A nanobody against a Desulfovibrio cupin domain

A histidine flanked by two prolines marked one loop of the binding site on the target, a cupin type-2 domain-containing protein from Desulfovibrio subterraneus. All structures were modelled, and every verdict on binding was computed from them rather than measured.

Target sequence: MLNNPFLNSHIALADADICCSEVSWNPHPAFTGVALRHMVTSGHTQGRFSIHLVRVDPGCVLETHNHPDNWEFHSVVSGSARCELDGRITEYAAGVCGVMPQGVAHKVVAGDDGVFILATFVPALL

Starting nanobody: DVQLVESGGGLVQPGGSLRLSCAASGRTFSGYWMGWFRQAPGKAREFVVAISSNGVTFDAVSLEGRFTISRDNAKNTVYLQINSLRPEDTAVYYCASLTWSFGPDGKFNLRARYWGQGTLVTVSS

The predicted pose of the binder on its target:
């Protein structure tokens, strides 16, 4: 298992905490080895943004997709991957960030250890 | 924006086959799943089948595998092969571009973003 502090920590809200270990994984039905936790959602932010922990298992691919109504920001938490954003390739490692403009296709190919990405959406995706 | 134009509809006898096409124009449809829906007279539009940009398919189980989707990304075209046609398959068939999103339960769902105008398939003896 990759070292990922977002698995078992918490998220402080103005009036409550979110226990990260209690947030369910939601597997992608078509992309093997891809799952998300919905860490911060529309209900927490009045729709302004959402934040999700993305897991891509070793050698698995978050296949080409886009978000027609949202900008997306990637913060790589752990592991490695190659991000293809509209033909440009960026090597992902912990601390690397990526900006996915609204409607622009992108793909993430996880390395041998997989990858965890904290993805922020504006406006909220969920 | 993506524009979708369906073609290939028509009158077919029961047990026959038909191939529908959906040409996309405007932006490339890279990054979208593509899918087919249908709407029989007096009924709600229903999901038939979808295909990812990389060829992964997802179909409605109730249709018993009679509907096969394929895509040609170089031509920005999606196809629907319909086999063993039945009178209940009579409907307007719509092509759609789809994106993955989430329902209120947090599970992934496919949502249509752009729709074609539809092509009529009539199955009649």
């Amino acid at each position: 298992m990759l070292n990922n502090p977002f698995l078992n920590s918490h998220i402080a809200l103005a009036d409550a905490d979110i226990c990260c270990s209690e947030v369910s994984w939601n597997p992608h039905p078509a992309f093997t080895g891809v799952a998300l936790r919905h860490m911060v959602t529309s209900g927490h932010t009045q729709g302004r943004f959402s934040i999700h922990l993305v897991r891509v298992d070793p050698g698995c691919v978050l296949e080409t997709h886009n978000h027609p109504d949202n900008w997306e920001f990637h913060s790589v938490v752990s592991g490695s991957a190659r991000c293809e954003l509209d033909g440009r390739i960026t090597e992902y490692a912990a601390g690397v960030c990526g900006v996915m403009p609204q409607g622009v296709a992108h793909k993430v190919v996880a390395g041998d250890d997989g990858v965890f990405i904290l993805a922020t959406f504006v406006p909220a995706l969920l | 924006d993506v524009q979708l134009v369906e073609s290939g509809g028509g009158l077919v006898q029961p047990g026959g086959s038909l191939r529908l096409s959906c040409a996309a124009s405007g932006r490339t449809f890279s990054g979208y799943w593509m899918g087919w829906f249908r709407q029989a007279p007096g009924k709600a539009r229903e999901f038939v089948v979808a295909i990812s940009s990389n060829g992964v398919t997802f179909d409605a189980v109730s249709l018993e595998g009679r509907f096969t989707i394929s895509r040609d990304n170089a031509k920005n075209t999606v196809y629907l092969q319909i086999n063993s046609l039945r009178p209940e398959d009579t409907a307007v068939y719509y092509c759609a571009s789809l994106t993955w999103s989430f329902g209120p339960d947090g599970k992934f769902n496919l949502r249509a973003r752009y729709w074609g105008q539809g092509t009529l398939v009539t199955v009649s003896s």

Residues were numbered sequentially along each chain, not by an antibody scheme. Initially, the binder's CDR3 lay against target P27–P29, L36, H38, P68, D69, L125 and L126, while CDR1 and CDR2 met target A30, F31, E63, T64 and N66. Each round edited the parent sequence, the best nanobody up to that point.

Round 1. F108G, in CDR3, gave a far worse predicted binder than the parent sequence. The phenylalanine had rested on target P27, H28, P29 and L36, and with glycine no reliable complex emerged. The ring probably supplied a broad nonpolar contact that glycine could not replace.

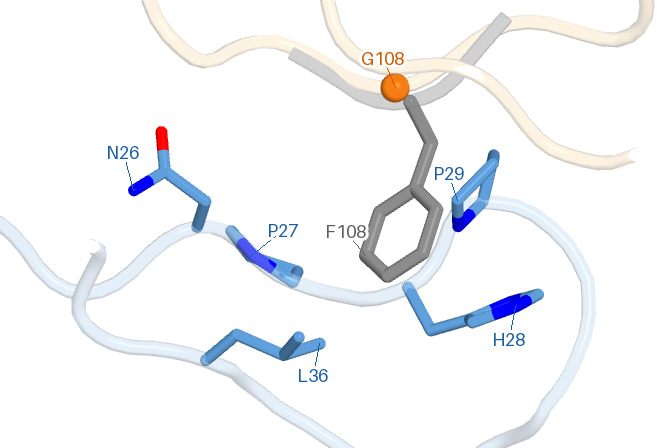
F108G near target P27, H28, P29 and L36, with the old side chain gray, the new one orange and target residues blue. Only one of the repeated predictions is pictured each time, with dashes for its possible hydrogen bonds; the text goes by what most predictions agree on, which may be fewer bonds.

Round 2. S30K in CDR1 and R113Y in CDR3 had a favorable predicted effect. Where serine had only grazed the target, K30 formed a backbone hydrogen bond to target N66. Y113 kept the contact with target P68 and replaced a salt bridge to target D69 with packing and a hydrogen bond, while binder R111 took over the bridge. Both edits were carried forward, their contributions unresolved.

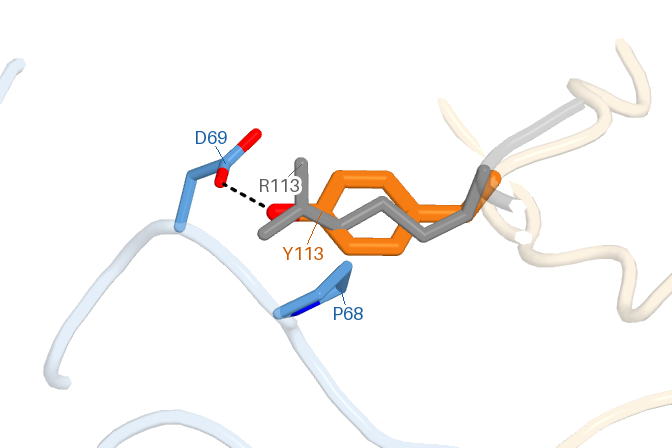
R113Y beside target P68 and D69.

Round 3. If G103F, F108S and R111H were made, binding would probably be severely compromised. These CDR3 edits added bulk near target L126, removed the ring on target P27–P29 and replaced the arginine paired with target D69. The model could not place the variant confidently. Losing F108 may have sufficed, as in round 1.

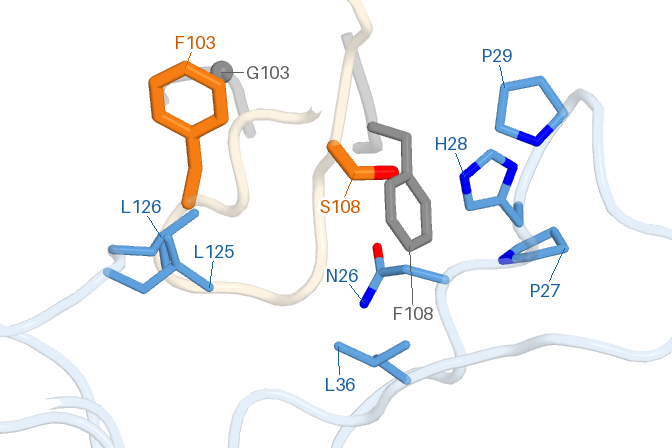
F108S and G103F laid onto the earlier design's pose, near target P27–P29, L36, L125 and L126.

Round 4. T99P, F102M and G103S, all in CDR3, marked a large predicted regression. Binder T99 had hydrogen-bonded to the backbone of target N66, and binder F102 had covered target L36, H38, L125 and L126. No dependable pose remained, and no single edit could be blamed.

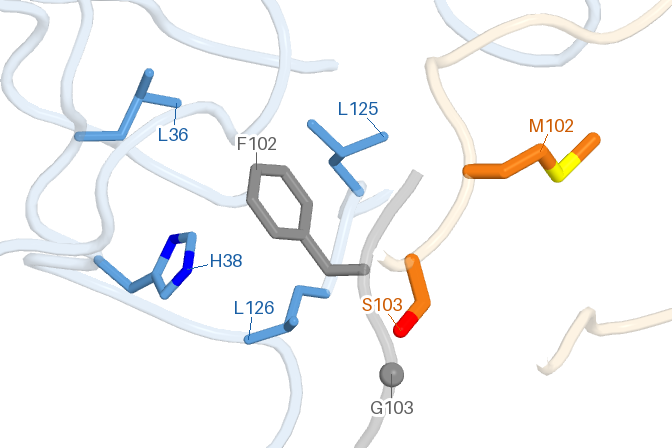
F102M and G103S laid onto the earlier design's pose, near target L36, H38, L125 and L126.

Round 5. For T99P alone, predicted affinity fell sharply, again without a credible complex. Proline could not reproduce threonine's hydrogen bond to target N66, and its rigid ring may have distorted CDR3 beside target P68. This edit was enough to account for round 4.

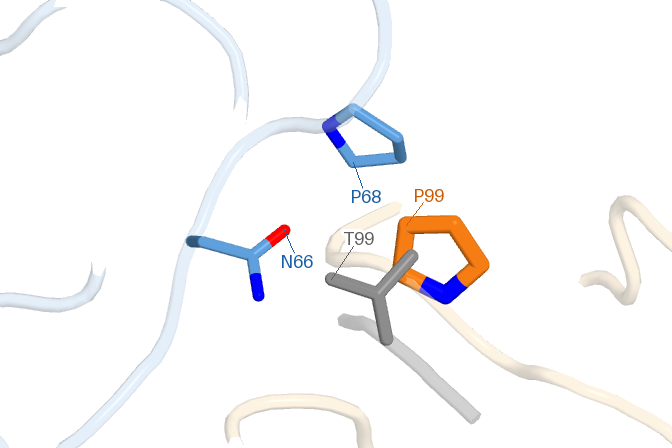
T99P beside target N66 and P68.

Round 6. The binder was altered by G31L and Y32F in CDR1 and Y113I in CDR3, and its modelled grip loosened. L31 reached target A105 but lost glycine's backbone hydrogen bond to target N66, which F32 now only brushed. I113 kept target P68 but lost D69. Nonpolar replacements appeared ill suited to these polar partners.

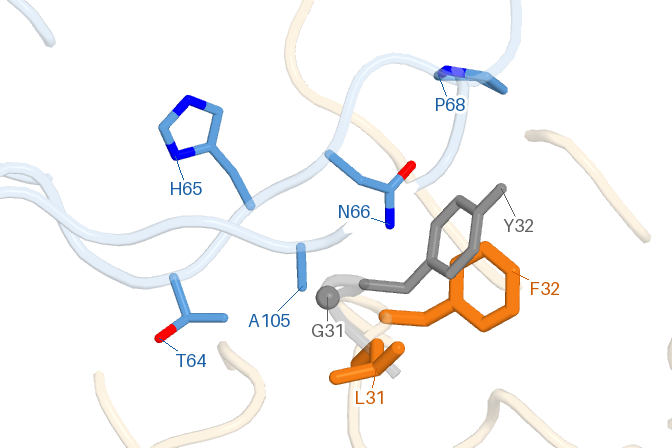
G31L and Y32F near target T64, N66, P68 and A105.

Round 7. The variant with W33H in CDR1 and F102Y and R111H in CDR3 was a worse predicted binder. The smaller H33 retained target F31 but lost A30, Y102 lost target L36, and H111 gave up the salt bridge to target D69. Reduced nonpolar packing and the lost charge pair were both plausible causes.

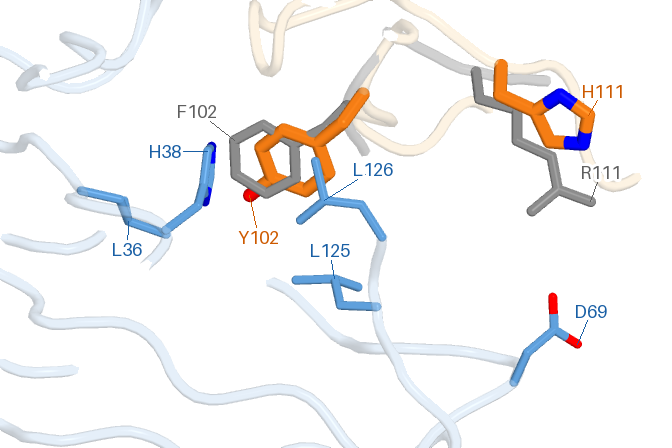
F102Y and R111H near target L36, H38, D69, L125 and L126.

Round 8. The computed effect of T99S was favorable. Serine preserved the packing on target P68 and the hydrogen bond to the target N66 backbone, and added another to N66. Binder W100 gained target F31, although binder R111 and Y113 lost their polar bonds to target D69. Removing the methyl group probably let the hydroxyl sit better. T99S joined the parent sequence.

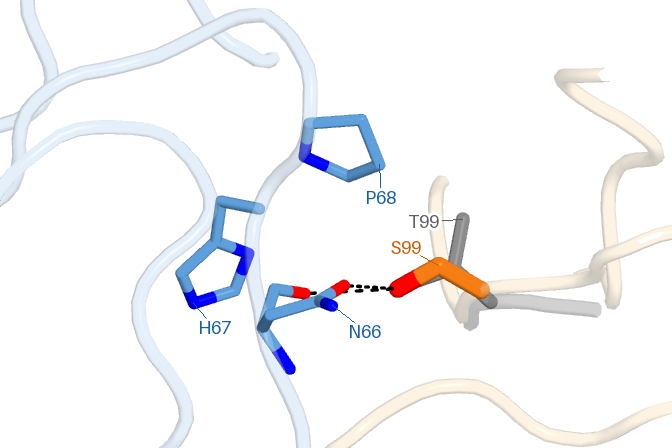
T99S beside target N66, H67 and P68.

Round 9. With G103N, F108Y and Y113L, binding would probably be compromised. N103 still only skimmed target L126, and Y108 kept the phenylalanine's partners. L113 lost target D69, and binder S53 let go of target T64. Those losses may have mattered, but the edits were not separated.

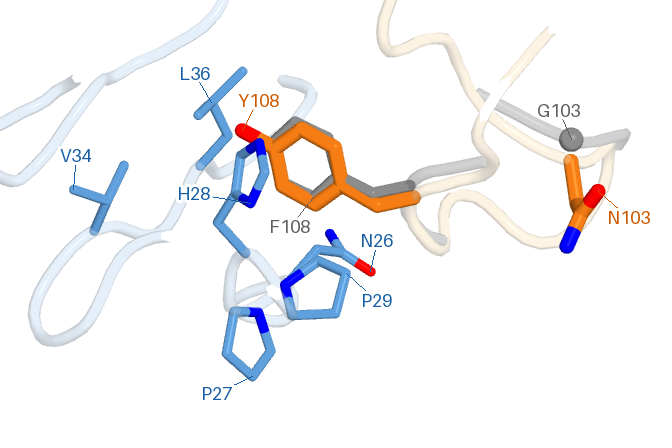
F108Y and G103N with target P27, H28, P29 and L36.

Round 10. S53Y, in CDR2, brought essentially no predicted change. Tyrosine packed on target T64 but lost serine's hydrogen bond to its backbone. Binder N54 picked up that bond while releasing its own to target E63, so the exchanges may have cancelled. The edit was not retained.

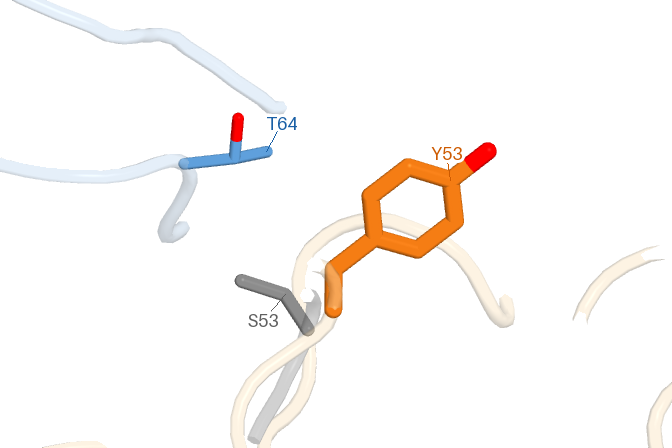
S53Y beside target T64.

Round 11. Predicted affinity was lower for S53I and F102H. I53 packed on target T64 without the hydrogen bond, and H102 lost target L36. Since tyrosine had shed the same bond harmlessly, suspicion fell on placing a polar histidine among target leucines, though that edit was not isolated.

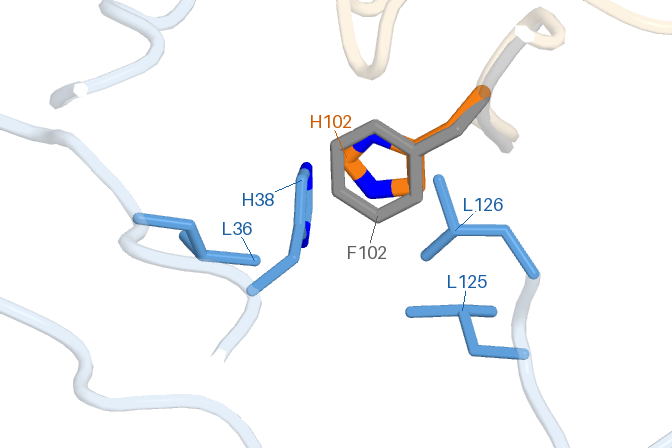
F102H near target L36, H38, L125 and L126.

Round 12. R111H and Y113R greatly loosened the binder's predicted grip. Binder position 111 lost a marginal contact with target D69, while R113 kept target P68 and formed a salt bridge to D69. The contacts did not explain so large a decline, but restoring that bridge evidently did not compensate.

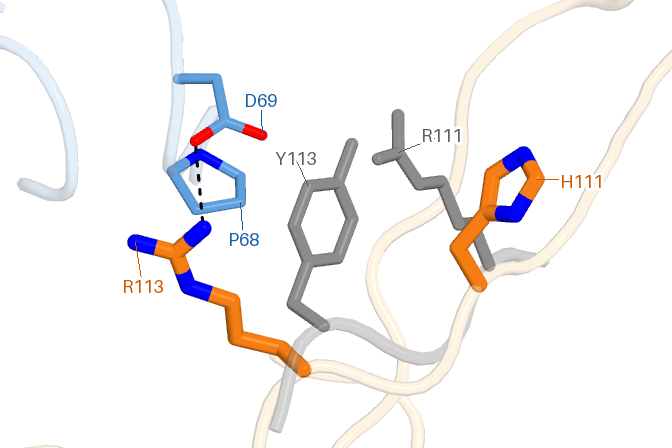
Y113R and R111H near target P68 and D69.

Round 13. R27F in CDR1, N54K in CDR2 and Y113K in CDR3 produced a far worse predicted binder. F27 lost a faint contact with target Q102 and G103. K54 lost the hydrogen bond to target E63, and binder S53 came away from target T64. K113 bridged to target D69, but again a positive charge there did not rescue the variant.

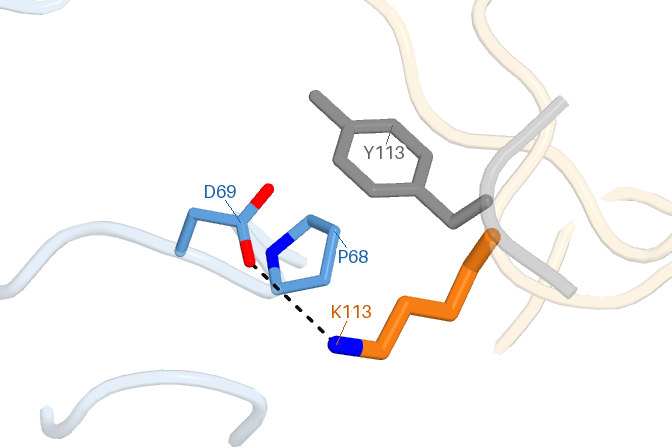
Y113K beside target P68 and D69.

Round 14. S99R, G103R and G106Q had a strongly unfavorable predicted effect, leaving no trustworthy pose. Binder S99 had bonded to target N66, G103 had lain near target L126, and G106 had bonded through its backbone to target H38. Long side chains at these small CDR3 positions probably crowded the interface or reshaped the loop.

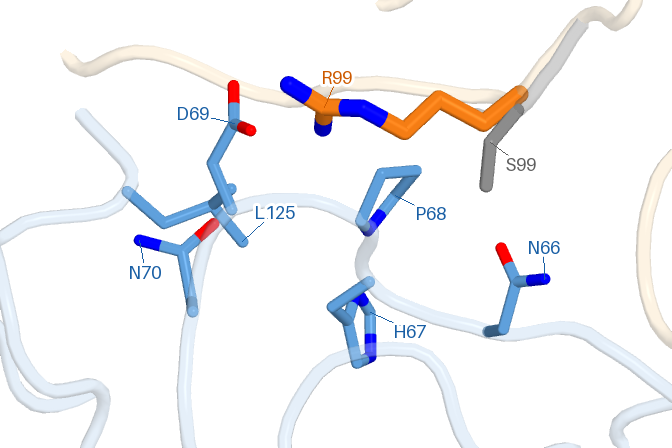
S99R laid onto the earlier design's pose, near target N66, P68 and D69.

Round 15. If S53Y, N54G and S101T were made, binding would probably improve. Y53 packed on target T64, G54 gave up the hydrogen bond to target E63, and T101, like serine, scarcely met target L125. Binder S52 and V56 gained target F31 as binder W100 lost it. Because S53Y alone had been neutral, the gain presumably required another edit, perhaps glycine letting CDR2 settle closer. All three were carried forward.

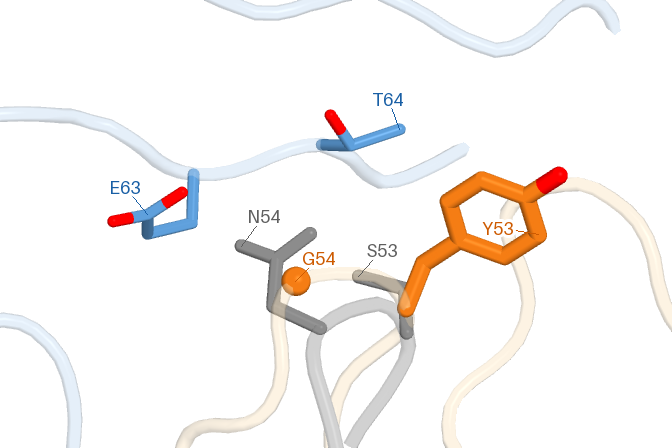
S53Y and N54G near target E63 and T64.

Round 16. F108D was a predicted regression from the parent sequence. Aspartate kept only target P29, losing P27, H28 and L36. Nearby, binder F102 lost target L36 and binder G106 lost its bond to target H38. A short, charged side chain apparently could not cover this largely nonpolar patch.

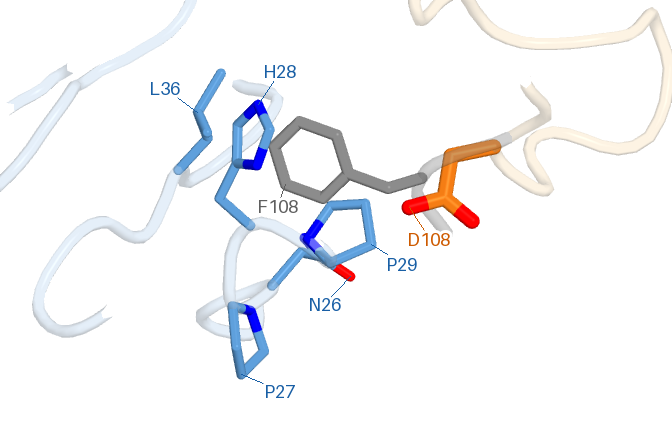
F108D near target P27, H28, P29 and L36.

Round 17. Predicted affinity was about the same for T57P, in CDR2. Neither threonine nor proline made a lasting target contact, which probably explained the tolerance. The parent sequence was kept.

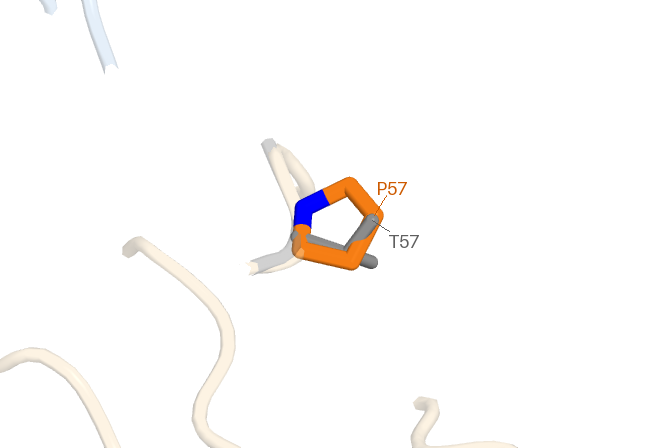
T57P, with no target residue close enough to be drawn.

Round 18. M34L in CDR1, with V56I and T57P in CDR2, left the modelled grip about as it was. Binder positions 34 and 57 stayed off the target, and I56 kept target F31 and E63 but lost A30. The larger side chain brought no evident benefit, and none of these edits was adopted.

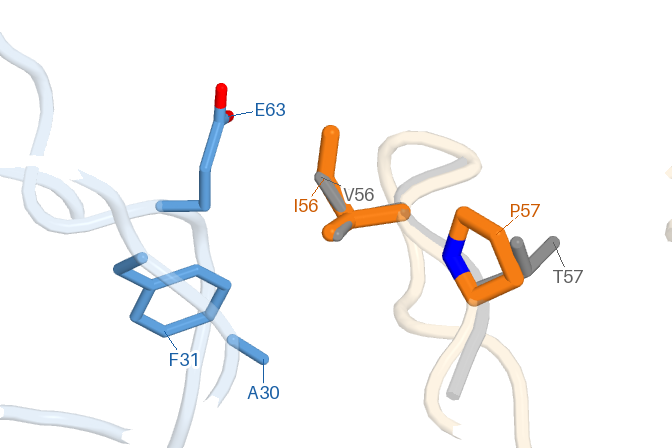
V56I and T57P with target A30, F31 and E63.

The best design came from round 15 and carried S30K, S53Y, N54G, T99S, S101T and R113Y. It was predicted to bind far better than the starting nanobody, with a confidently modelled interface.

Final nanobody: DVQLVESGGGLVQPGGSLRLSCAASGRTFKGYWMGWFRQAPGKAREFVVAISYGGVTFDAVSLEGRFTISRDNAKNTVYLQINSLRPEDTAVYYCASLSWTFGPDGKFNLRAYYWGQGTLVTVSS

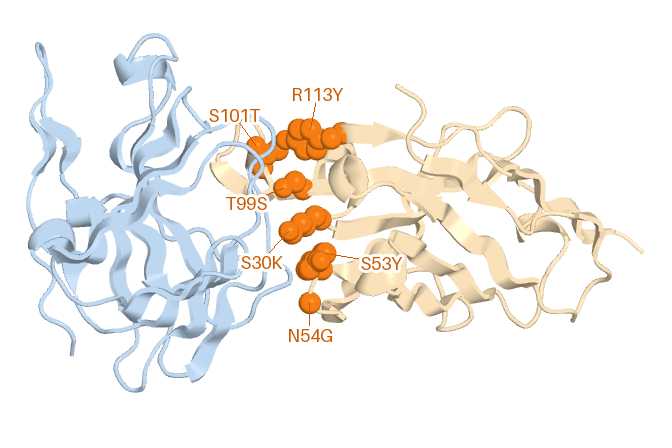
The final complex, with the target pale blue, the binder pale orange and side chains differing from the start as orange spheres.

The predictions favored aromatic cover on the target's nonpolar patches. Binder F108 on target P27–P29 and L36 had the clearest support, alongside binder F102 on target L36, H38, L125 and L126, W100 on target H28 and P29, and W33 on target A30 and F31. At target N66 they favored a small hydroxyl at binder position 99, serine over threonine, with backbone hydrogen bonds from binder K30 and G31. Beside target P68 and D69, the best design used binder Y113 for packing and R111 for the salt bridge. Binder Y53 with G54 suited target T64, on evidence from combined edits.

The predictions argued against proline at binder position 99 and glycine or aspartate at 108. Less certainly, because these edits came in groups, they disfavored more polar rings at binder position 102, replacing the glycines at 31, 103 and 106, histidine at 111, and aliphatic or basic residues at 113.